The target is a bacterial protein containing the putative catalytic core domain of a MazG NTP pyrophosphohydrolase. The site is a largely helical surface edged by loops, where many acidic side chains surround aromatic and small nonpolar residues.

Target sequence: MKKFDSNYKLLEDMYRDGYFPNFLVDKVKNLVQEVITLLETGERDLENIQRKFDEMTLAINDLEEEFEENDSELETAARESIGETVAYILEWFDIDIDVETAISEREW

The starting binder is a 113-residue nanobody: DVQLQASGGGSVQAGGSLRLSCVASQNISDFFFAGWYRQVPGSQRERVALISRYNKSYAGSVEGRFTISRDNAKNSIYLQMNNLKPEDSAVYYCRAQSSDAYWGQGTQVTVSS

Modelled complex:
Amino acid sequence: MKKFDSNYKLLEDMYRDGYFPNFLVDKVKNLVQEVITLLETGERDLENIQRKFDEMTLAINDLEEEFEENDSELETAARESIGETVAYILEWFDIDIDVETAISEREW
Amino acid sequence: DVQLQASGGGSVQAGGSLRLSCVASQNISDFFFAGWYRQVPGSQRERVALISRYNKSYAGSVEGRFTISRDNAKNSIYLQMNNLKPEDSAVYYCRAQSSDAYWGQGTQVTVSS
């Protein structure tokens, strides 16, 4: 079973940007990690993987209100950081889903 | 439209070195990441190395011998290949990823024992 790159820094641009509270970026990271965990089990059925990405993306949508309550929001910089992270995961595990399809349920 | 031009392949004896270059037609800081893949006839394309703003990663078979790097001023991504082995012989392709994925043409690396 293939393990994710232990040196890859998930959502690093969001962590480096003081506009995004770290405890909220941690919540996004935990949701992203759930997809990584599924892929590390050897899951390769594209429908199951897409469903897991949908679950992740919908849960991130639910965090938008918490970001706003903390003088932040999921906007272009967040979208780019999440998109970059997702694209790297897809590349690492050789998953034939493009990044826009993977996060197509996003409202951010 | 992004174009990637790979070069630097050739023939060397085992233990030798080569440096591959990949020049992009747009600013490489716009990519989420870039990398090098290789393929021998009859096999699937294998990831060799990836580079992003904060991270580099390598296939286990090349770790310690290959170094990926980027030069934003030259819009270039490089693969320095040291202590080459016959099993490193392949066509090497560069790749860049933004919202879309882009591939360069291959450059042949041949390592003789």
């Amino acid at each position: 079973m293939k393990k994710f790159d232990s040196n890859y820094k998930l959502l690093e641009d969001m962590y480096r940007d003081g506009y995004f509270p770290n405890f909220l970026v941690d919540k996004v990271k935990n949701l992203v990690q759930e997809v990584i965990t599924l892929l590390e089990t050897g899951e390769r059925d594209l429908e199951n993987i897409q469903r897991k990405f949908d679950e992740m993306t919908l849960a991130i949508n639910d965090l938008e209100e918490e970001f706003e309550e903390n003088d932040s929001e999921l906007e272009t910089a967040a979208r780019e950081s999440i998109g970059e992270t997702v694209a790297y995961i897809l590349e690492w595990f050789d998953i034939d889903i493009d990044v826009e399809t993977a996060i197509s349920e996003r409202e951010w | 439209d992004v174009q990637l031009q790979a070069s630097g392949g050739g023939s060397v004896q085992a233990g030798g070195s080569l440096r591959l270059s990949c020049v992009a037609s747009q600013n490489i800081s716009d990519f989420f990441f870039a990398g090098w893949y290789r393929q021998v006839p009859g096999s699937q394309r294998e990831r060799v190395a990836l580079i992003s703003r904060y991270n580099k990663s390598y296939a286990g078979s090349v770790e310690g011998r290959f170094t990926i790097s980027r030069d934003n001023a030259k819009n270039s991504i490089y693969l320095q290949m040291n202590n080459l082995k016959p099993e490193d012989s392949a066509v090497y392709y560069c790749r860049a990823q933004s919202s879309d994925a882009y591939w360069g043409q291959g450059t042949q690396v041949t390592v003789s024992s």

Residues are numbered sequentially along each chain, not by an antibody scheme. All structures and binding outcomes here are computed predictions, with no experimental support.

## Trial 1: positions 54 and 57

Y54->P/S57->G greatly reduces predicted binding. In the starting CDR2, Y54 lies against target E12, D13 and R16 and hydrogen-bonds to D13, while S57 hydrogen-bonds to target Y88. The variant cannot be placed reliably. Both hydroxyls are gone, and proline and glycine may also distort the loop.

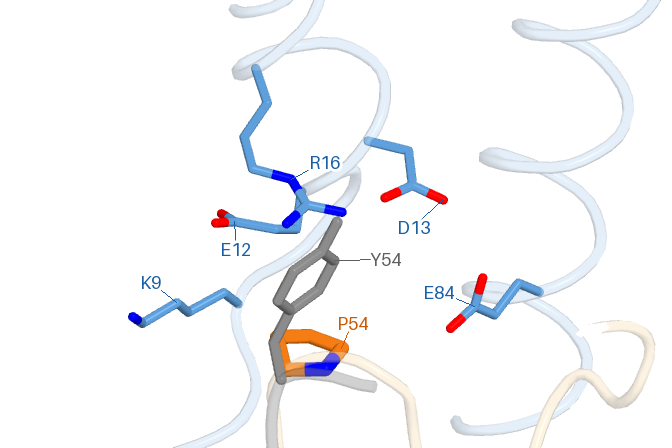
Y54->P, with the old side chain in gray, the new one in orange, and target K9, E12, D13, R16 and E84 in blue. Dashes in these pictures mark polar contacts in a single prediction; some don't hold up in repeat predictions, and the text doesn't count them.

## Trial 2: positions 54 and 57

With Y54->V/S57->G, the nanobody is predicted to bind far more weakly. Again no dependable complex emerges, so proline's backbone constraint cannot be the whole explanation. Valine probably lacks tyrosine's reach, though the shared glycine could also be responsible.

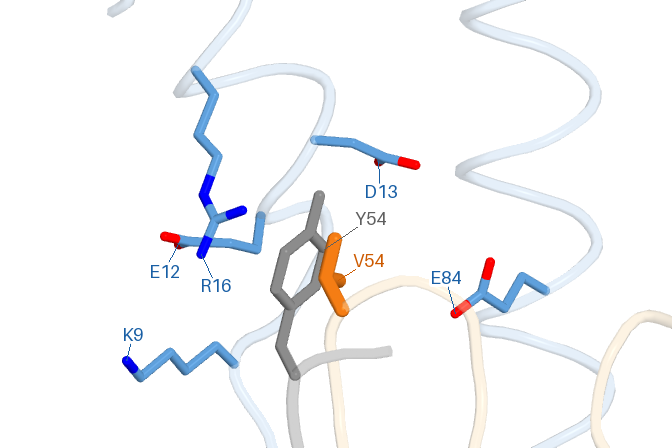
Y54->V beside target E12, D13 and R16.

## Trial 3: positions 32 and 50

F32->L/L50->V is predicted to impair binding severely. Binder F32 normally covers target G83, E84 and A87, and binder L50 meets target Y88 and E91. The variant's placement is uncertain, but shrinking both side chains plausibly leaves this helix poorly covered.

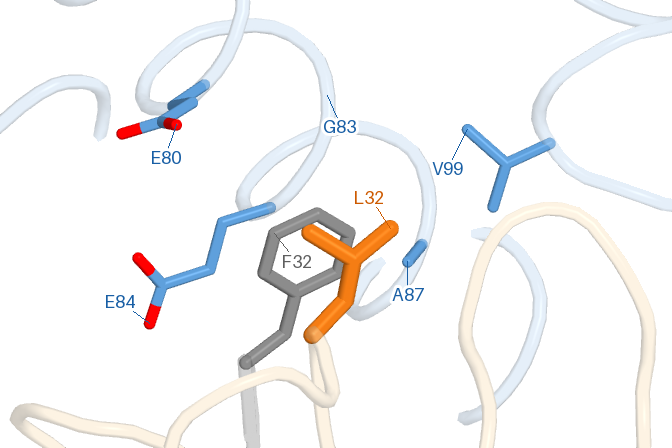
F32->L near target G83, E84 and A87.

## Trial 4: positions 52 and 53

S52->T/R53->N improves predicted binding. Binder S52 only grazes target Y8 and E84, whereas T52, with its extra methyl group, rests against target Y88. Binder N53 gives up the arginine's salt bridges to target D13 and E84 and has no lasting contact. Elsewhere, binder R47 trades packing against target W92 for E91, and binder N55 loses its hydrogen bond to target Y88.

The new packing may outweigh the salt bridges, but neither mutation is tested alone. Both are carried forward in the best design so far.

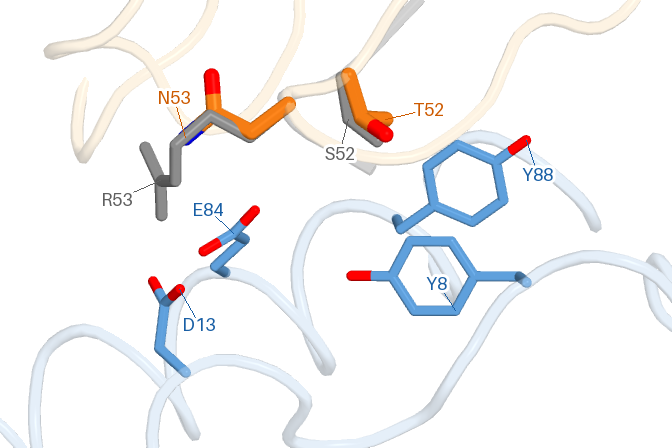
S52->T/R53->N with target Y8, D13, E84 and Y88.

## Trial 5: positions 33 and 54

Predicted binding falls sharply with F33->L/Y54->D, and no reliable pose is found. Binder position 33 loses the ring that sits on target A87, Y88 and E91. Aspartate at 54 would also bring negative charge toward target E12 and D13, a likely source of repulsion.

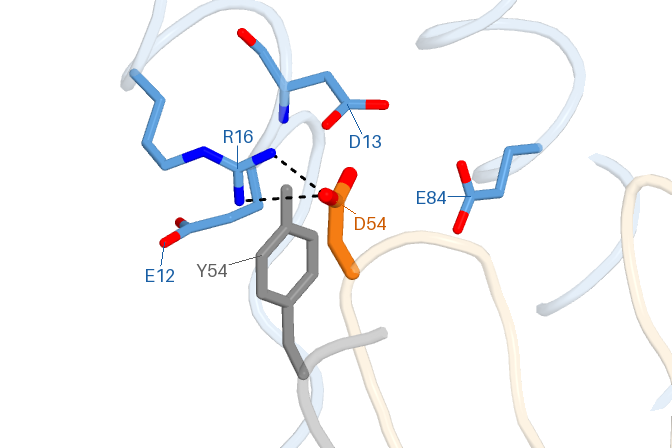
Y54->D alongside target E12, D13, R16 and E84.

## Trial 6: positions 32 and 55

F32->W/N55->H leaves predicted binding essentially unchanged. Binder W32 keeps the phenylalanine's contacts, reaches target E80 and V99, and hydrogen-bonds to E80. Binder H55 preserves the hydrogen bond to target D5 and the contact with Y8, adding packing against D5 and N7. Both seem to do their predecessors' jobs, but the extra contacts bring no clear benefit, and neither mutation is kept.

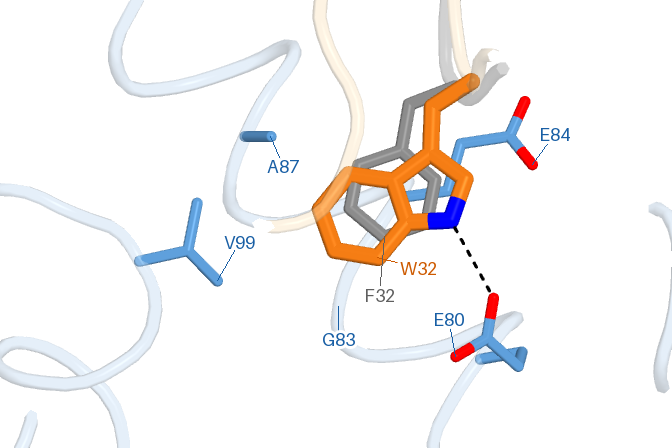
F32->W with target E80, G83, E84, A87 and V99.

## Trial 7: positions 54 and 55

The Y54->F/N55->Q variant is predicted to bind much more weakly. Binder F54 still lies against target E12, D13 and R16, but has no hydroxyl to donate to D13. The longer Q55 stays on target Y8 and bonds to the backbone of K9 instead of to D5. Losing the bonds to both aspartates is a plausible cause.

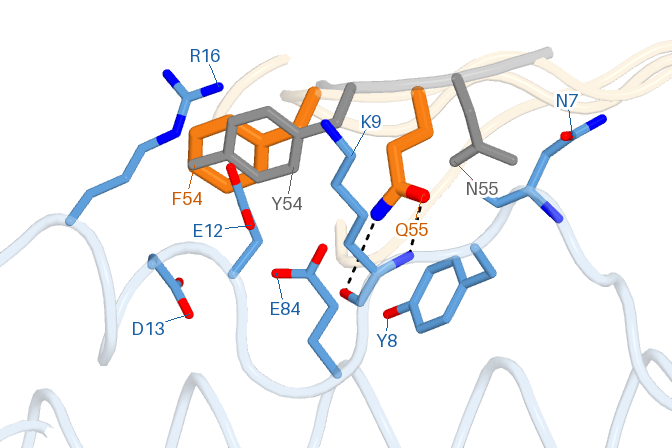
Y54->F/N55->Q among target Y8, K9, E12, D13 and R16.

## Trial 8: positions 33 and 55

F33->W/N55->V strongly reduces predicted binding. Binder W33 retains target Y88 and E91 but loses A87, suggesting that the larger ring sits differently. Binder V55 still touches target Y8, but its nonpolar side chain cannot hydrogen-bond to D5. Either loss could matter.

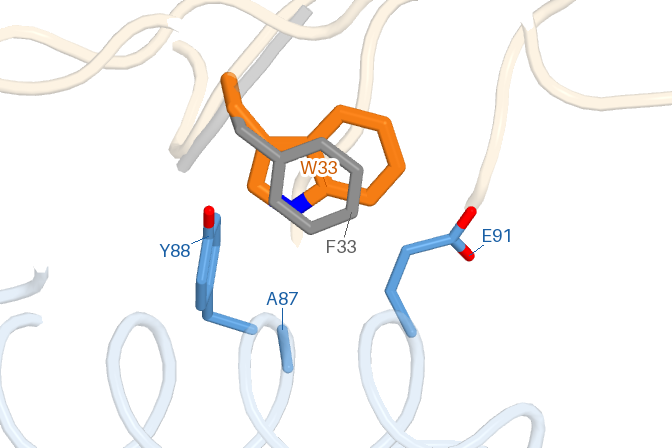
F33->W next to target A87, Y88 and E91.

## Trial 9: positions 32 and 50

For F32->H/L50->W, predicted binding is far weaker, with no trustworthy complex to inspect. Histidine may be too polar for the patch around target G83 and A87, and tryptophan may be too bulky where binder L50 meets target Y88.

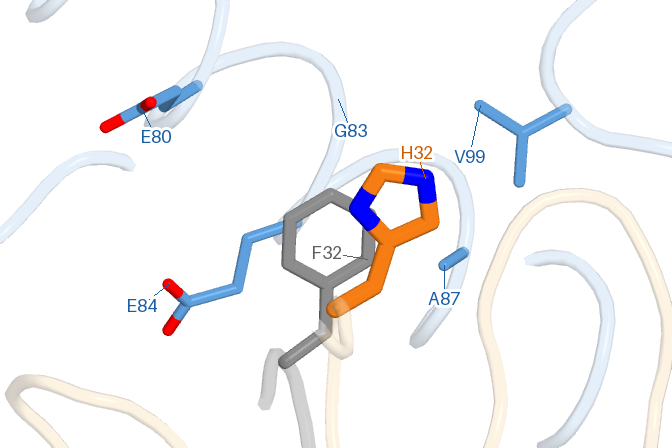
F32->H beside target G83, E84 and A87.

## Trial 10: positions 50 and 95

L50->W/R95->S is predicted to impair binding greatly. The nanobody shifts, with W50 contacting target E84 and A87 instead of Y88. Binder S95 makes no stable contact in place of the arginine's salt bridge to target E91, and binder R47 loses its packing and backbone hydrogen bond with that glutamate. Added bulk and a missing charge may together unseat the binder.

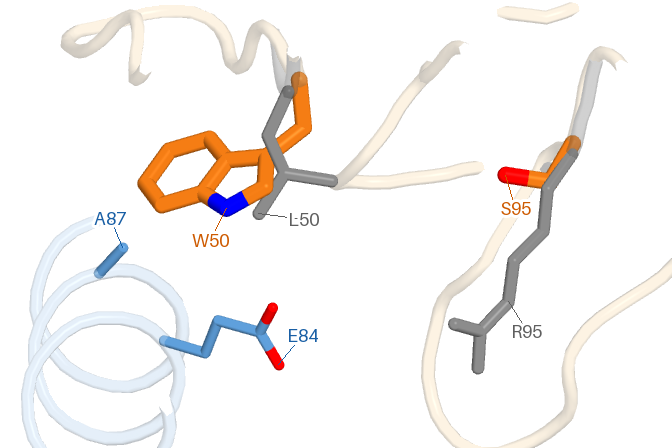
L50->W/R95->S with target E84 and A87, the old binder superimposed on the new pose.

## Trial 11: positions 33 and 54

F33->Y/Y54->R causes a large drop in predicted binding, and the variant has no convincing placement. Arginine looks like a natural partner for target E12 and D13, but binder Y54 also touches target R16, which could repel it. The new hydroxyl at 33 might separately disturb packing around target A87, Y88 and E91.

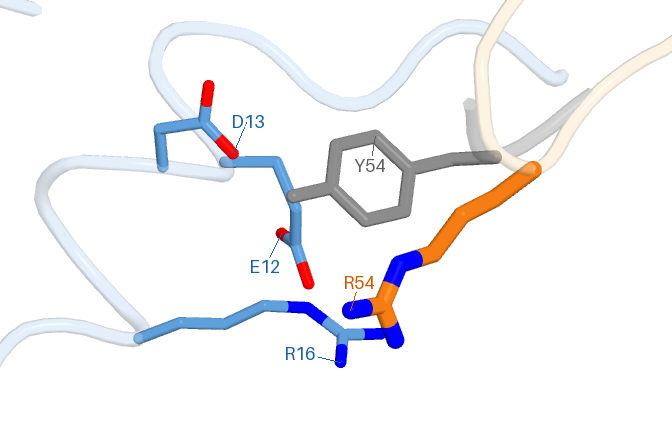
Y54->R near target E12, D13 and R16, with the variant overlaid on the earlier design's pose.

## Trial 12: positions 54 and 95

Predicted binding is greatly reduced by Y54->R/R95->L. The binder gives up the tyrosine that bonds to target D13, and leucine cannot replace its salt bridge to target E91. Without a reliable model of the complex, these remain likely causes only.

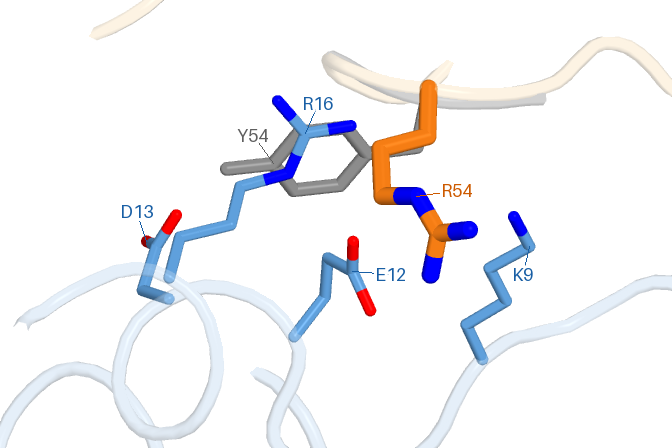
Y54->R with target K9, E12, D13 and R16, the variant superimposed on the earlier design's pose.

## Trial 13: positions 50 and 54

L50->V/Y54->F gives much weaker predicted binding. Both new side chains keep their packing partners, target Y88 for V50 and target E12, D13 and R16 for F54. However, the hydrogen bond to D13 disappears, as does binder N55's bond to target D5, and packing against target E91 passes from binder R47 to Y37. The same two bonds vanish in trial 7, which suggests they matter, although Y54->F is never isolated.

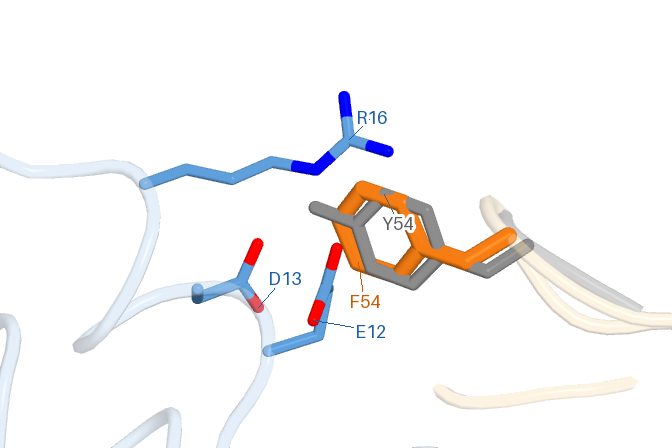
Y54->F against target E12, D13 and R16.

## Trial 14: positions 57 and 99

With S57->A/S99->W, the nanobody is predicted to bind more tightly. In CDR3, S99 has no persistent contact, whereas W99 spreads across target R79, E80, G83, V99, E100 and I103 and hydrogen-bonds to E80. An indole suits this patch, offering a broad face for nonpolar surfaces and an NH for a polar partner.

Binder A57 settles against target W92, which serine only brushed, and binder L50 regains contact with target E91. The tryptophan looks like the larger contribution, but the alanine may help too. Both mutations join the best design so far.

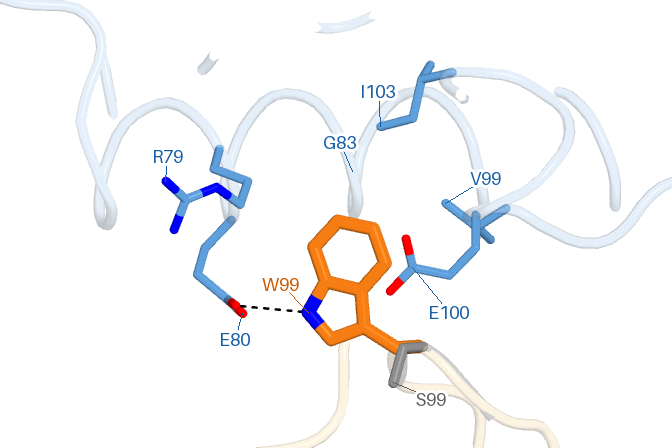
S99->W with target R79, E80, G83, V99, E100 and I103.

## Trial 15: positions 55 and 99

N55->I/W99->Y reduces predicted binding. Binder Y99 covers much of the tryptophan's patch and bonds to the backbone of target R79, but loses E80. Binder I55 touches target N7 and Y8 without bonding to D5, and binder A57 loses its contact with target W92. The cost may be shared among these changes.

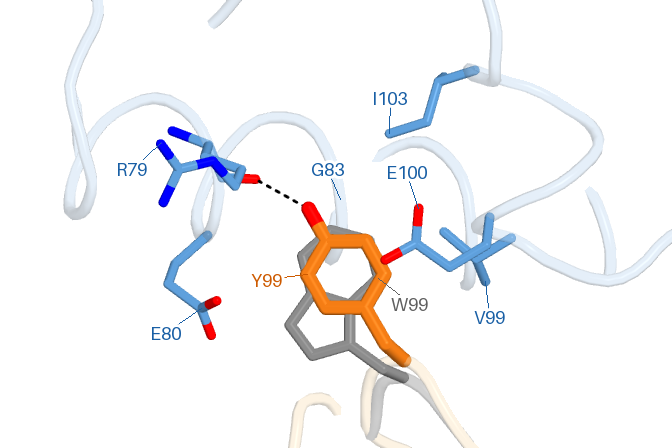
W99->Y among target R79, E80, G83, V99, E100 and I103.

## Trial 16: positions 32 and 33

F32->V/F33->Y is predicted to weaken binding drastically, and no dependable pose remains. Valine is probably too short to cover target G83, E84 and A87 as a ring does. Tyrosine at 33 accompanies a large loss in trial 11 too, though again with a second mutation.

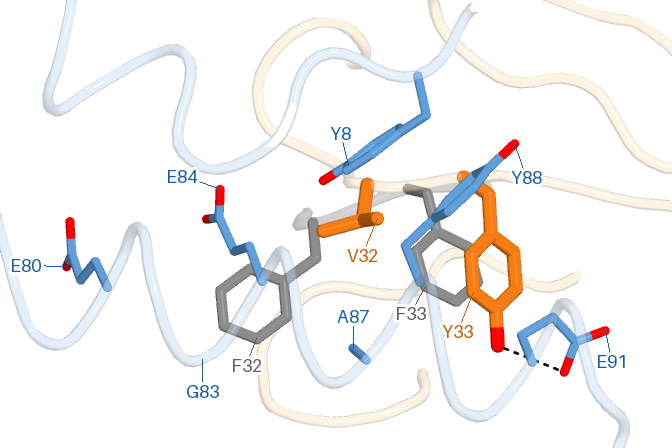
F32->V/F33->Y beside target G83, E84, A87, Y88 and E91.

## Trial 17: positions 33 and 95

Predicted binding drops steeply with F33->V/R95->Q. Binder V33 still touches target A87, Y88 and E91, and Q95 replaces the salt bridge to E91 with a hydrogen bond and packing. Binder R47 loses its hold on E91, including a salt bridge, and leans on target W92. New salt bridges from binder R45 to target D94 and D96 do not compensate. The smaller side chain at 33 and the loss of charge pairing at E91 are both plausible causes.

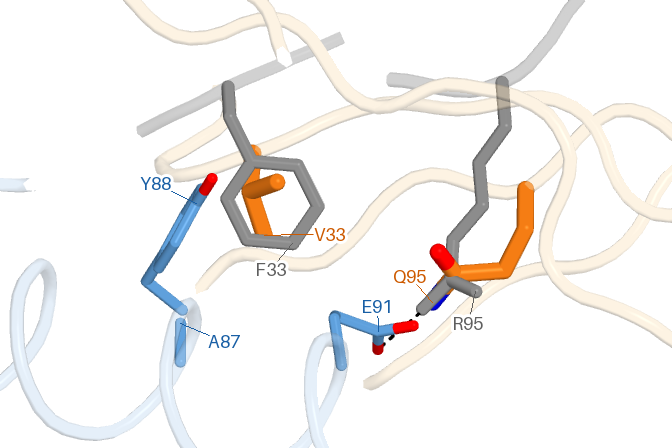
F33->V/R95->Q with target A87, Y88 and E91.

## What this target wants

The best design overall comes from trial 14 and carries S52->T/R53->N/S57->A/S99->W. Its interface is modelled with confidence, and it is predicted to bind far more tightly than the starting nanobody.

Final sequence: DVQLQASGGGSVQAGGSLRLSCVASQNISDFFFAGWYRQVPGSQRERVALITNYNKAYAGSVEGRFTISRDNAKNSIYLQMNNLKPEDSAVYYCRAQSWDAYWGQGTQVTVSS

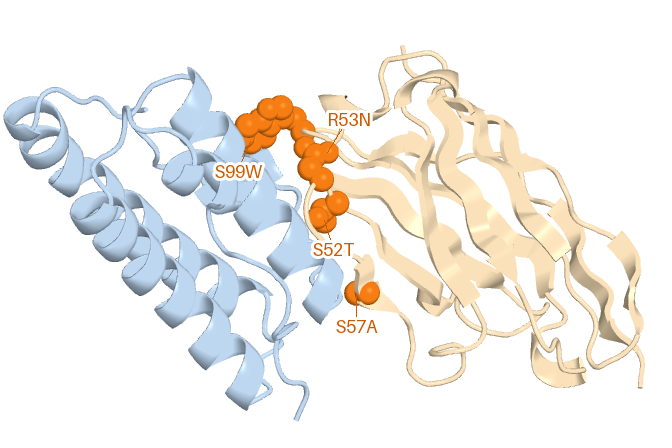
The whole final complex, with the target in pale blue, the binder in pale orange, and side chains that differ from the start as orange spheres.

The predictions favor nonpolar coverage of the target helix from G83 to W92: aromatic rings at binder 32 and 33, leucine at 50, and compact threonine and alanine at 52 and 57. Position 32 appears to tolerate tryptophan, while phenylalanine fares best at 33. Tryptophan at binder 99 extends this coverage to target V99 and I103.

Around that core, they favor specific polar partners. Binder Y37, R47 and R95 engage target E91, binder Y54 bonds to target D13, and asparagine or histidine at 55 bonds to target D5. Positive charge is not needed everywhere on this acidic site, since the best design does without R53.

Because mutations come in pairs, advice on single positions is inferred. With that caveat, the predictions argue against shrinking the CDR1 rings, resizing L50, replacing Y54, making 55 nonpolar or removing the charge at 95.